Varying a nanobody against RutC family protein BU371

The target is the RutC family protein BU371 from Gammaproteobacteria: MNHIIETKDAPKPIGPYSQALKIDNFIILSGQIPIDVISNQIPENIAEQTYLVLKNIKLILVHAKFQVHNIIKTTVFTTDLKKINIINEIYKKFFIDNKSNFPARSCVEVQKLPKNVKIEIEAMAFKK

The starting nanobody, numbered sequentially along its chain, is: QVQLQESGGGTVQPGGSLKLSCSAAPELFSRMKQFGWFRQAPGQEREFVAGIYVKFDVAYYADSVKGRFTISRDNAMNAVYLQMNSVKAEDTAVYYCAARLKINDDDPESTWDYWGQGTQVTVSS

Backbone model:
């Protein structure tokens, strides 16, 4: 019924969750944090972290036979909402470069994120 | 000993356009992770105008210029540009090119490693 999605090209789960779950034409991704799977490093600045989070989301989606333009909802968690302009420019370029409209979005500031990252993004996608 | 060099300043009418250039030696240009433009009007602090992340090829802007100004890079010319469109009187300032070796979350002038000498832009009717 539910299909667990996991690819080595994106960060391995660091707790009791799946990278994503697929049900028919619908997929829900766990919140992605900015771990580079090759170096196993987390960049220090929020710009590189935002870029890497979105890259990890795309890698999981493509592995599951979805495309970025299938994303219908994102939730952005950040520890520094004052940087929203930088986050938005990288986020905007990601969707434009992948020929996608912008999904629905929530964005919130939180006190702390896993591994002391500055940004985490979860996504939901749907394809007909 | 290695310097950024701005050009293209001058006088422009309100609503007009002007293109600023910033050039650097190839060795310096290739090491930079970020470029930016700042400006300083008389009696004001130097303020951020636009920046570009080299790795991601992503530009970002101060709210006051968003939609009117565009920052871009030309690797072949080792140059960064600021295209100024729909200029306003409040855009009158000395414009400075800046660069830094490491990406930073903040853009205060103290976090930028290299600076040009500045070029005057005057918006007058």
């Amino acid at each position: 019924m539910n299909h667990i999605i996991e690819t080595k090209d994106a960060p391995k789960p660091i707790g009791p969750y799946s990278q994503a779950l697929k049900i028919d034409n619908f997929i829900i991704l766990s919140g992605q944090i900015p771990i580079d799977v090759i170096s196993n490093q987390i960049p220090e600045n929020i710009a590189e972290q935002t870029y890497l989070v979105l890259k990890n989301i795309k890698l999981i989606l493509v592995h599951a036979k979805f495309q970025v333009h299938n994303i219908i909802k994102t939730t952005v968690f950040t520890t520094d909402l004052k940087k929203i302009n930088i986050i938005n420019e990288i986020y905007k370029k990601f969707f434009i470069d992948n020929k996608s409209n912008f999904p629905a979005r929530s964005c919130v500031e939180v006190q702390k994120l896993p591994k002391n990252v500055k940004i985490e993004i979860e996504a939901m996608a749907f394809k007909k | 000993q290695v310097q950024l060099q701005e050009s293209g300043g001058g006088t422009v009418q309100p609503g007009g356009s002007l293109k600023l250039s910033c050039s650097a030696a190839p060795e310096l240009f290739s090491r930079m992770k970020q470029f930016g433009w700042f400006r300083q009007a008389p009696g004001q602090e130097r303020e951020f105008v636009a920046g570009i992340y080299v790795k991601f090829d992503v530009a970002y802007y101060a709210d006051s210029v968003k939609g009117r100004f565009t920052i871009s890079r030309d690797n072949a010319m080792n140059a960064v540009y600021l295209q100024m469109n729909s200029v306003k009187a409040e855009d009158t300032a000395v414009y400075y090119c800046a660069a830094r070796l490491k990406i930073n979350d903040d853009d205060p002038e103290s976090t930028w490693d290299y600076w040009g000498q500045g070029t005057q832009v005057t918006v007058s009717s």

Every structure and binding outcome described here comes from computation rather than measurement.

The first variant is Asp105Glu, in the nanobody's CDR3. Asp105 rests against the target's Asn45 and Ile46, hydrogen bonds to the Ile46 backbone and forms a salt bridge with Lys118. In silico, Asp105Glu should sharply lower affinity, and the starting design remains the current lead. The variant has no reliable binding pose. Glutamate keeps the charge, so its extra methylene probably carries the carboxylate out of position.

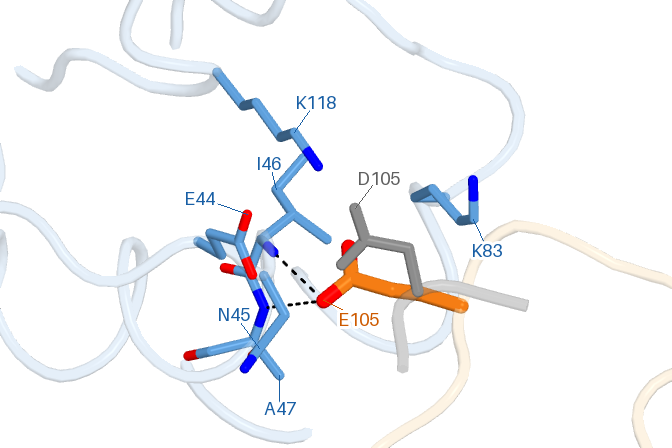
Asp105Glu near the target's Asn45, Ile46 and Lys118, with the old side chain gray, the new one orange and target residues blue. In every panel, a dashed line is a polar contact in that particular model; the discussion ignores those that don't recur across predictions.

Next comes Val58Tyr/Lys102Asn. Val58, in CDR2, sits against Glu89, Ile90 and Lys93 on a target helix, while Lys102, in CDR3, has no steady partner. If tested, this pair is predicted to come out far behind the current lead. Its placement on the target is uncertain. A tyrosine ring may be too bulky for the valine's spot, though the other replacement could contribute.

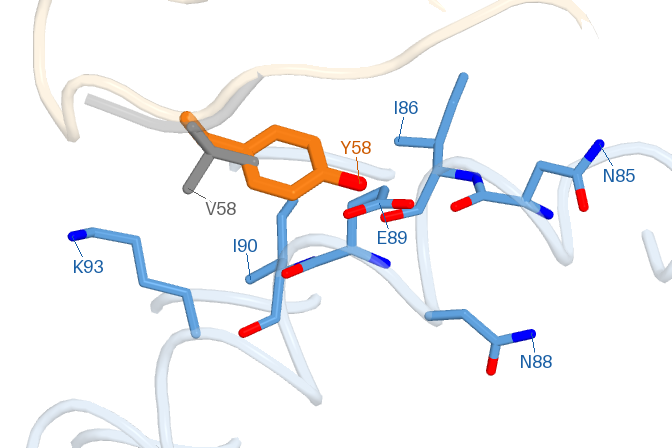
Val58Tyr, overlaid on the earlier design's pose, with the target's Glu89, Ile90 and Lys93.

Val58Ala/Asp106Gly trims the same valine and removes the CDR3 side chain that forms a salt bridge with the target's Lys83. As a result, much of the predicted affinity is lost. No dependable complex emerges. Alanine probably covers too little of the helix, and glycine may loosen CDR3, but the effects cannot be separated.

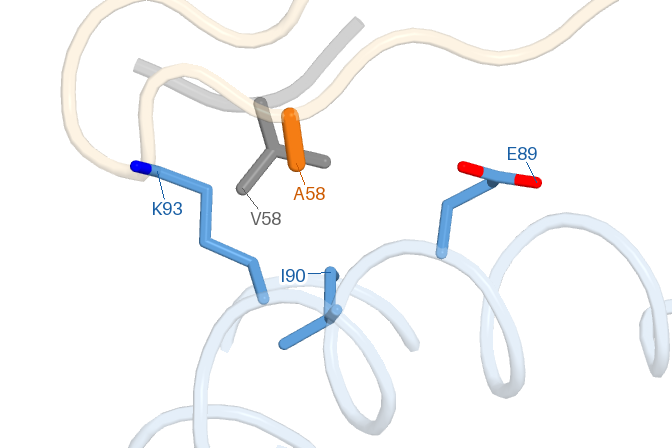
Val58Ala beside the target's Glu89, Ile90 and Lys93.

Val58Ile adds a single carbon to the side chain lying against the target's Glu89, Ile90 and Lys93. As a variant of the current lead, it is a far weaker predicted binder, with no trustworthy pose. Isoleucine is hydrophobic and branched like valine, which suggests a close fit with little room to spare.

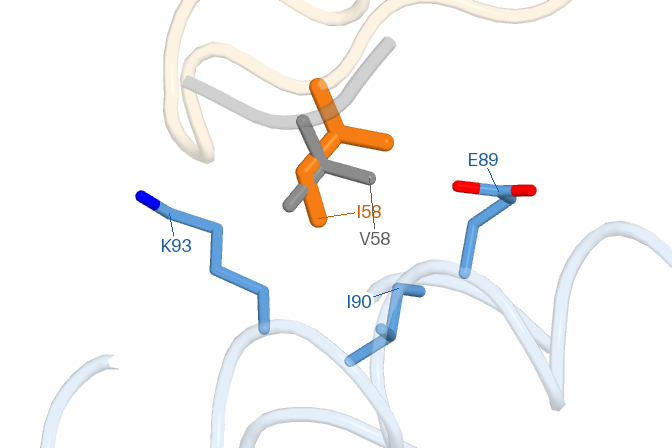
Val58Ile beside the target's Glu89, Ile90 and Lys93.

Asp57Gly/Asp105Asn changes a CDR2 residue that only brushes the target's Lys93, along with the aspartate that engages its Ile46 backbone and Lys118. In the presence of these replacements, modelled binding appears greatly diminished. The nanobody finds no convincing position. Asparagine has aspartate's length but cannot form the salt bridge, so charge may matter as well as reach, although the glycine could share responsibility.

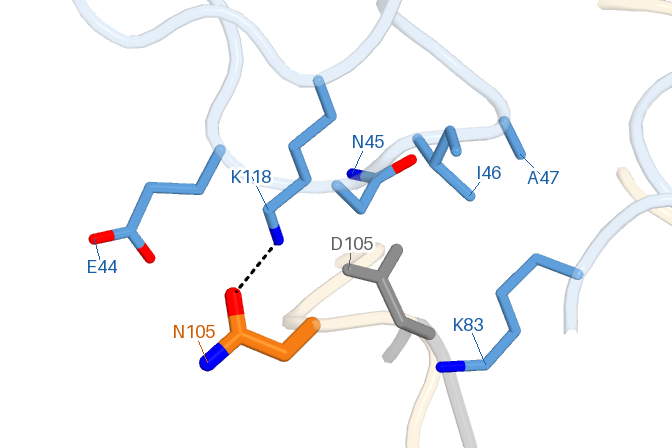
Asp105Asn near the target's Asn45, Ile46 and Lys118.

Tyr53Val/Lys55Arg/Val58Asp reworks CDR2. Tyr53 lies against the target's Ala47 and Ile86, Lys55 pairs with its Glu48, and Val58 covers its Glu89, Ile90 and Lys93. In silico, the combination should lower affinity a great deal. The binding mode is unresolved. Plausible costs include losing the ring and pressing an acid against the target's Ile90 and Glu89.

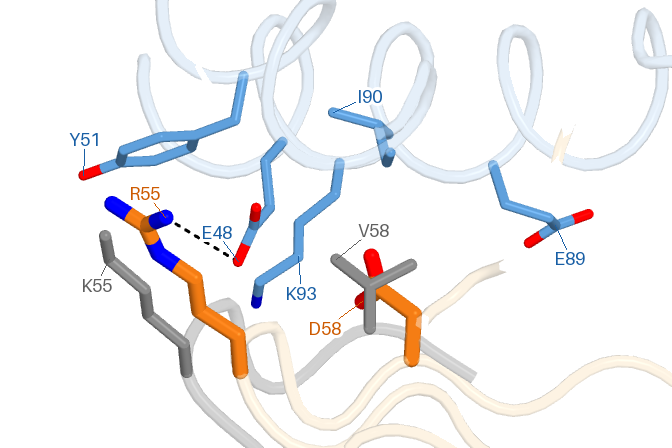
Val58Asp and Lys55Arg with the target's Glu48, Tyr51, Glu89, Ile90 and Lys93.

Phe56Leu/Asp106Ser alters the CDR2 ring that contacts the target's Ala47, Glu48, Tyr51 and Ile90, and the aspartate paired with its Lys83. If tested, it is expected to come out about level with the current lead, which stays in place. Leu56 keeps the contacts with Ala47 and Tyr51, Ser106 just grazes Lys83, and the nanobody's framework Asp63 gains a hydrogen bond to the target's Asn85. Neither the ring nor that salt bridge seems indispensable, though gains and losses may be cancelling.

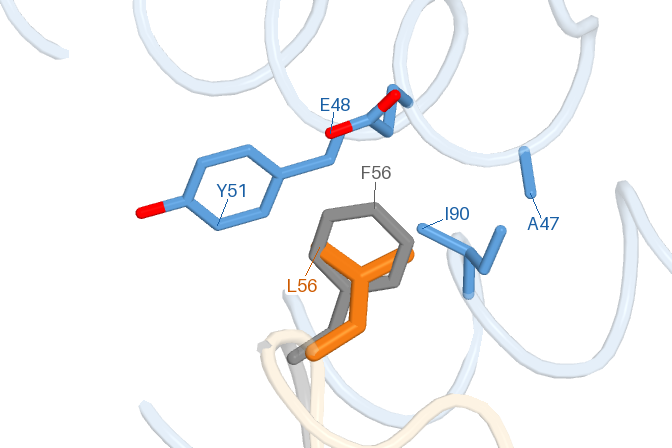
Phe56Leu among the target's Ala47, Glu48, Tyr51 and Ile90.

Ala59Val/Asp105Glu enlarges a CDR2 residue at the fringe of the target's Glu89 and again lengthens the aspartate that meets its Ile46 and Lys118. As a result, predicted affinity falls steeply. There is no credible docked arrangement. Asp105Glu does this alone, so the variant says little about valine at position 59.

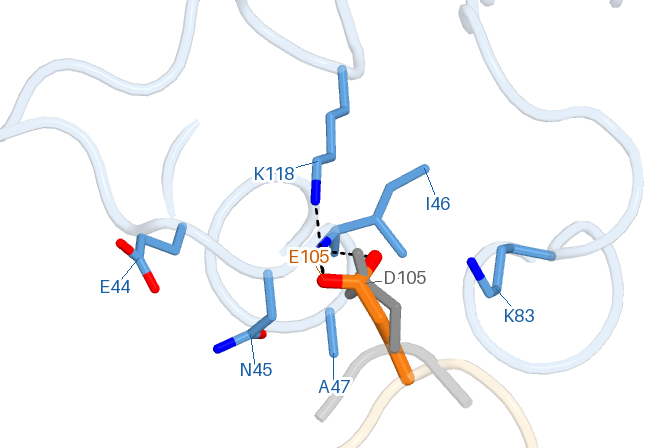
Asp105Glu with the target's Asn45, Ile46 and Lys118.

Lys55Ser shortens the CDR2 side chain that forms a salt bridge with the target's Glu48. This variant is a stronger predicted binder and becomes the current lead. Ser55 has no lasting contact with the target, so the contacts do not explain the gain. Perhaps the salt bridge never repays the cost of immobilizing a flexible lysine and stripping away its water.

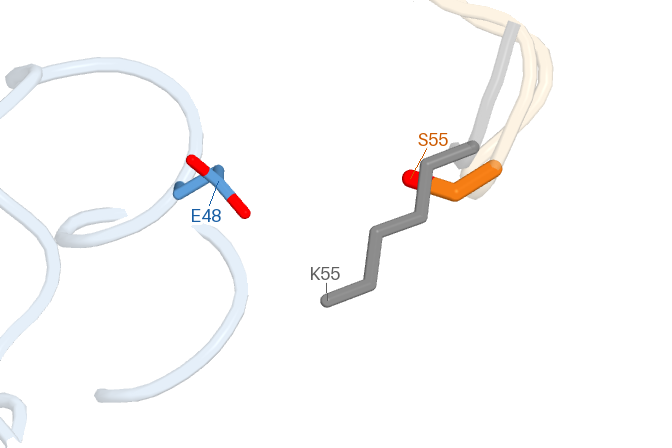
Lys55Ser and the target's Glu48.

Asp106Phe, made on the lead carrying Ser55, puts a ring in place of the acid paired with the target's Lys83. In its presence, computed binding appears diminished, and it is not kept. Phe106 leans on Lys83 without complementing its charge. Since serine seems tolerated here, albeit alongside another replacement, the cost may lie in hydrophobic bulk at a polar spot as much as in the lost salt bridge.

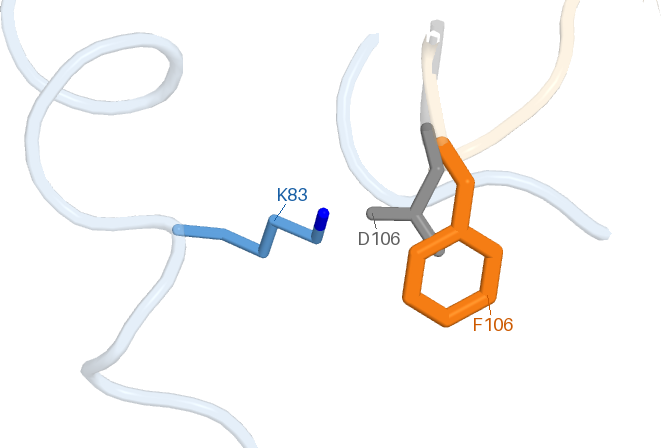
Asp106Phe and the target's Lys83.

Tyr53Phe/Phe56Leu/Pro108Tyr follows. Tyr53 touches the target's Ala47 and Ile86, Phe56 touches its Ala47, Glu48, Tyr51 and Ile90, and Pro108, in CDR3, has no regular contact. In silico, these replacements should raise affinity, and all three pass into the current lead. Phe53 keeps the tyrosine's partners, Leu56 keeps all but Glu48, and Tyr108 does not engage the target. Dropping a hydroxyl may suit the nonpolar Ala47 and Ile86, and leucine may fit its patch more comfortably, but no replacement can be credited individually.

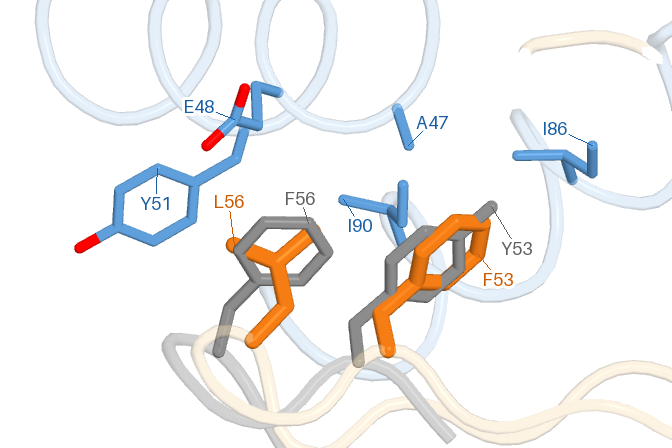
Phe56Leu and Tyr53Phe with the target's Ala47, Glu48, Tyr51, Ile86 and Ile90.

Tyr60Asn/Lys102His changes a CDR2 ring resting on the target's Ile86 and a CDR3 lysine without a steady partner. If tested, it is predicted to finish behind the current lead, so it is set aside. Asn60 still reaches Ile86, and His102 stays unengaged. The nanobody's Asp105 gains a backbone hydrogen bond with the target's Lys83, while its Leu56 loses touch with Ile90. A small polar amide is probably a poorer cover for isoleucine than a ring.

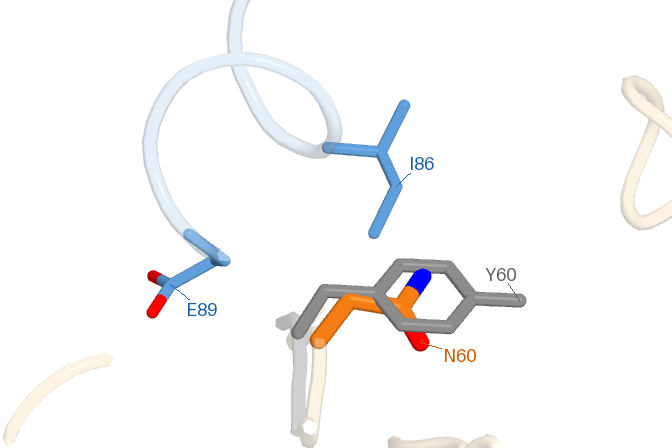
Tyr60Asn near the target's Ile86 and Glu89.

Lys102Arg/Asp105Val/Asp106Tyr changes that lysine and both CDR3 aspartates, the partners of the target's Lys118 and Lys83. As a result, predicted affinity drops heavily, and the lead stands. Arg102 finds no partner. Val105 contacts the target's Ile46, Lys83 and Ile86, with a backbone hydrogen bond to Lys83, and Tyr106 lies against Lys83. The nanobody's Asp57 gains a salt bridge to Lys93, and its Leu56 leaves Ile90. The new packing apparently cannot make up for both lost CDR3 salt bridges and the hydrogen bond to Ile46.

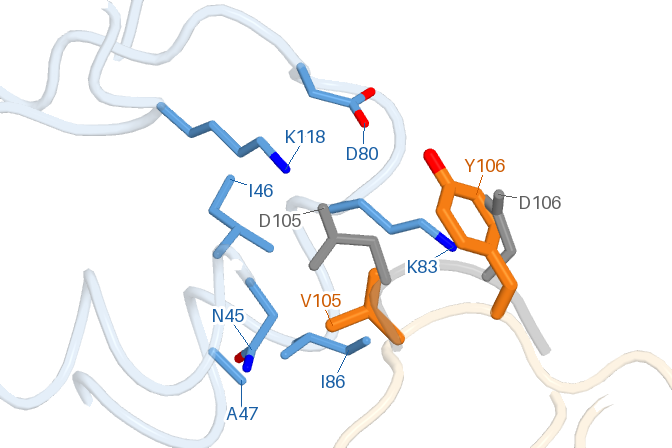
Asp105Val and Asp106Tyr with the target's Ile46, Lys83, Ile86 and Lys118.

Met32Ile/Leu56Phe changes a CDR1 residue with no consistent target contact and restores the ring where leucine meets the target's Ala47, Tyr51 and Ile90. As a variant of the current lead, it is a weaker predicted binder and goes no further. Phe56 regains contact with Glu48, while Ile32 stays off the target. This fits a preference for leucine at position 56, although Ile32 might instead disturb the nanobody's own loops.

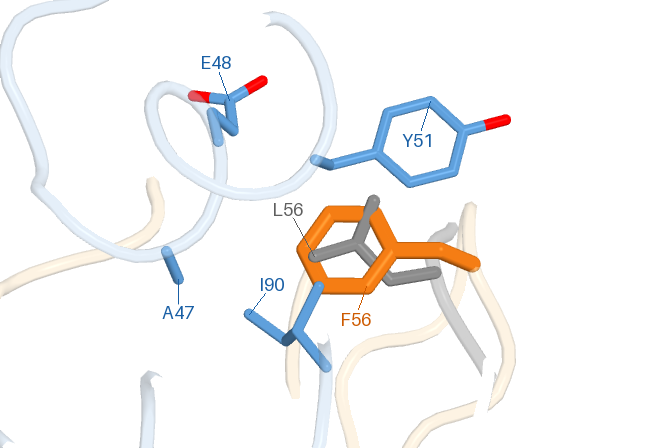
Leu56Phe among the target's Ala47, Glu48, Tyr51 and Ile90.

Ala59Gly/Glu109Pro changes the alanine that skims the target's Glu89 and a CDR3 glutamate with no stable contact. In the presence of this pair, modelled binding appears enhanced, and it becomes the current lead. Gly59 still only skims Glu89, Pro109 remains unengaged, and the nanobody's framework Lys66 loses its salt bridge to Glu89. The contacts offer no explanation. Glycine might relax CDR2, or proline might steady CDR3.

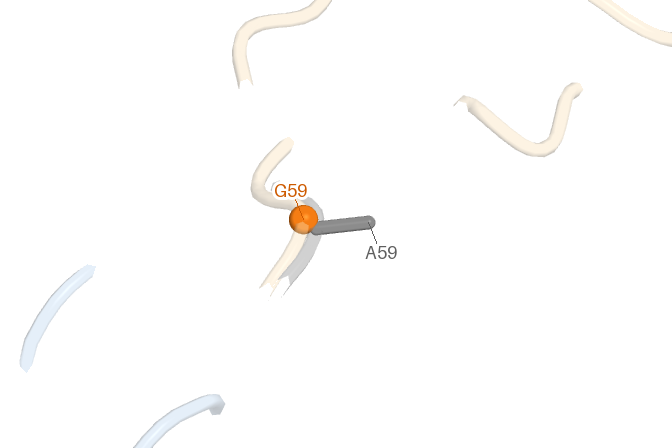
Ala59Gly in close-up, with no target residue near enough to be drawn.

Gly59Tyr/Tyr60Ser enlarges the residue bordering the target's Glu89 and shrinks the one lying on its Ile86. In silico, this should lower affinity substantially, leaving the lead unchanged. Tyr59 hardly meets Glu89, and Ser60 retains only a faint contact with Ile86. The nanobody's Asp57 pairs with the target's Lys93, while its Leu56 again loses Ile90. The ring seems to be useful at position 60, with no equivalent job available at 59.

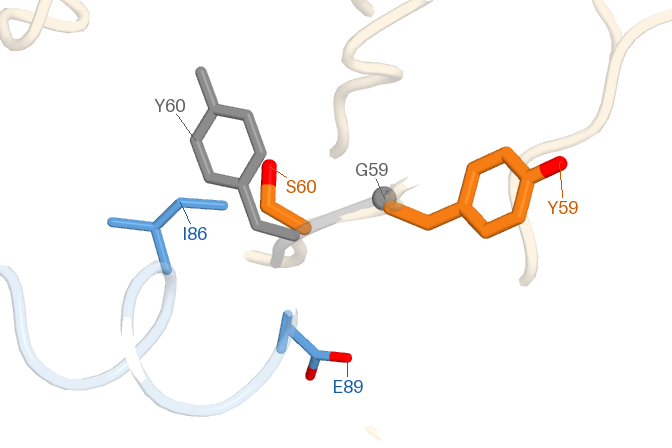
Tyr60Ser and Gly59Tyr near the target's Ile86 and Glu89.

The best design overall carries Tyr53Phe/Lys55Ser/Phe56Leu/Ala59Gly/Pro108Tyr/Glu109Pro. It is predicted to bind far better than the starting nanobody, with a confidently modelled interface.

Its sequence is: QVQLQESGGGTVQPGGSLKLSCSAAPELFSRMKQFGWFRQAPGQEREFVAGIFVSLDVGYYADSVKGRFTISRDNAMNAVYLQMNSVKAEDTAVYYCAARLKINDDDYPSTWDYWGQGTQVTVSS

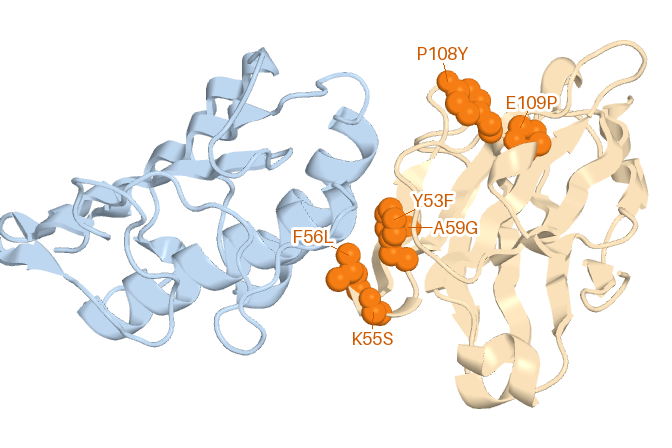
The whole final complex, with the target pale blue, the nanobody pale orange and side chains that differ from the start as orange spheres.

The predictions favor a binder that covers the target's helices with closely fitted hydrophobic side chains from CDR2. Phe53 lies on the target's Ala47 and Ile86, Leu56 on its Ala47, Tyr51 and Ile90, and Tyr60 on its Ile86, though these preferences rest on combined replacements. Val58, against the target's Glu89, Ile90 and Lys93, looks especially exacting, since even isoleucine is strongly disfavored.

In CDR3, they favor short acids facing the target's loop lysines. Asp105 reaches both Lys118 and the Ile46 backbone, and every variant replacing it fares far worse. Asp106, opposite Lys83, seems more forgiving. In the final model, the binder's Ile103 also rests on the target's Asn45 and Glu48, its Lys102 pairs with Glu44, and its framework Asp63 and Lys66 hydrogen bond to Asn85.

The models discourage resizing Val58, lengthening or neutralizing Asp105, placing a ring at 106 and putting a small polar residue at 60. They also caution against keeping a salt bridge for its own sake: serine is favored over lysine at 55, and the best design does without the starting bridges to the target's Glu48 and Glu89.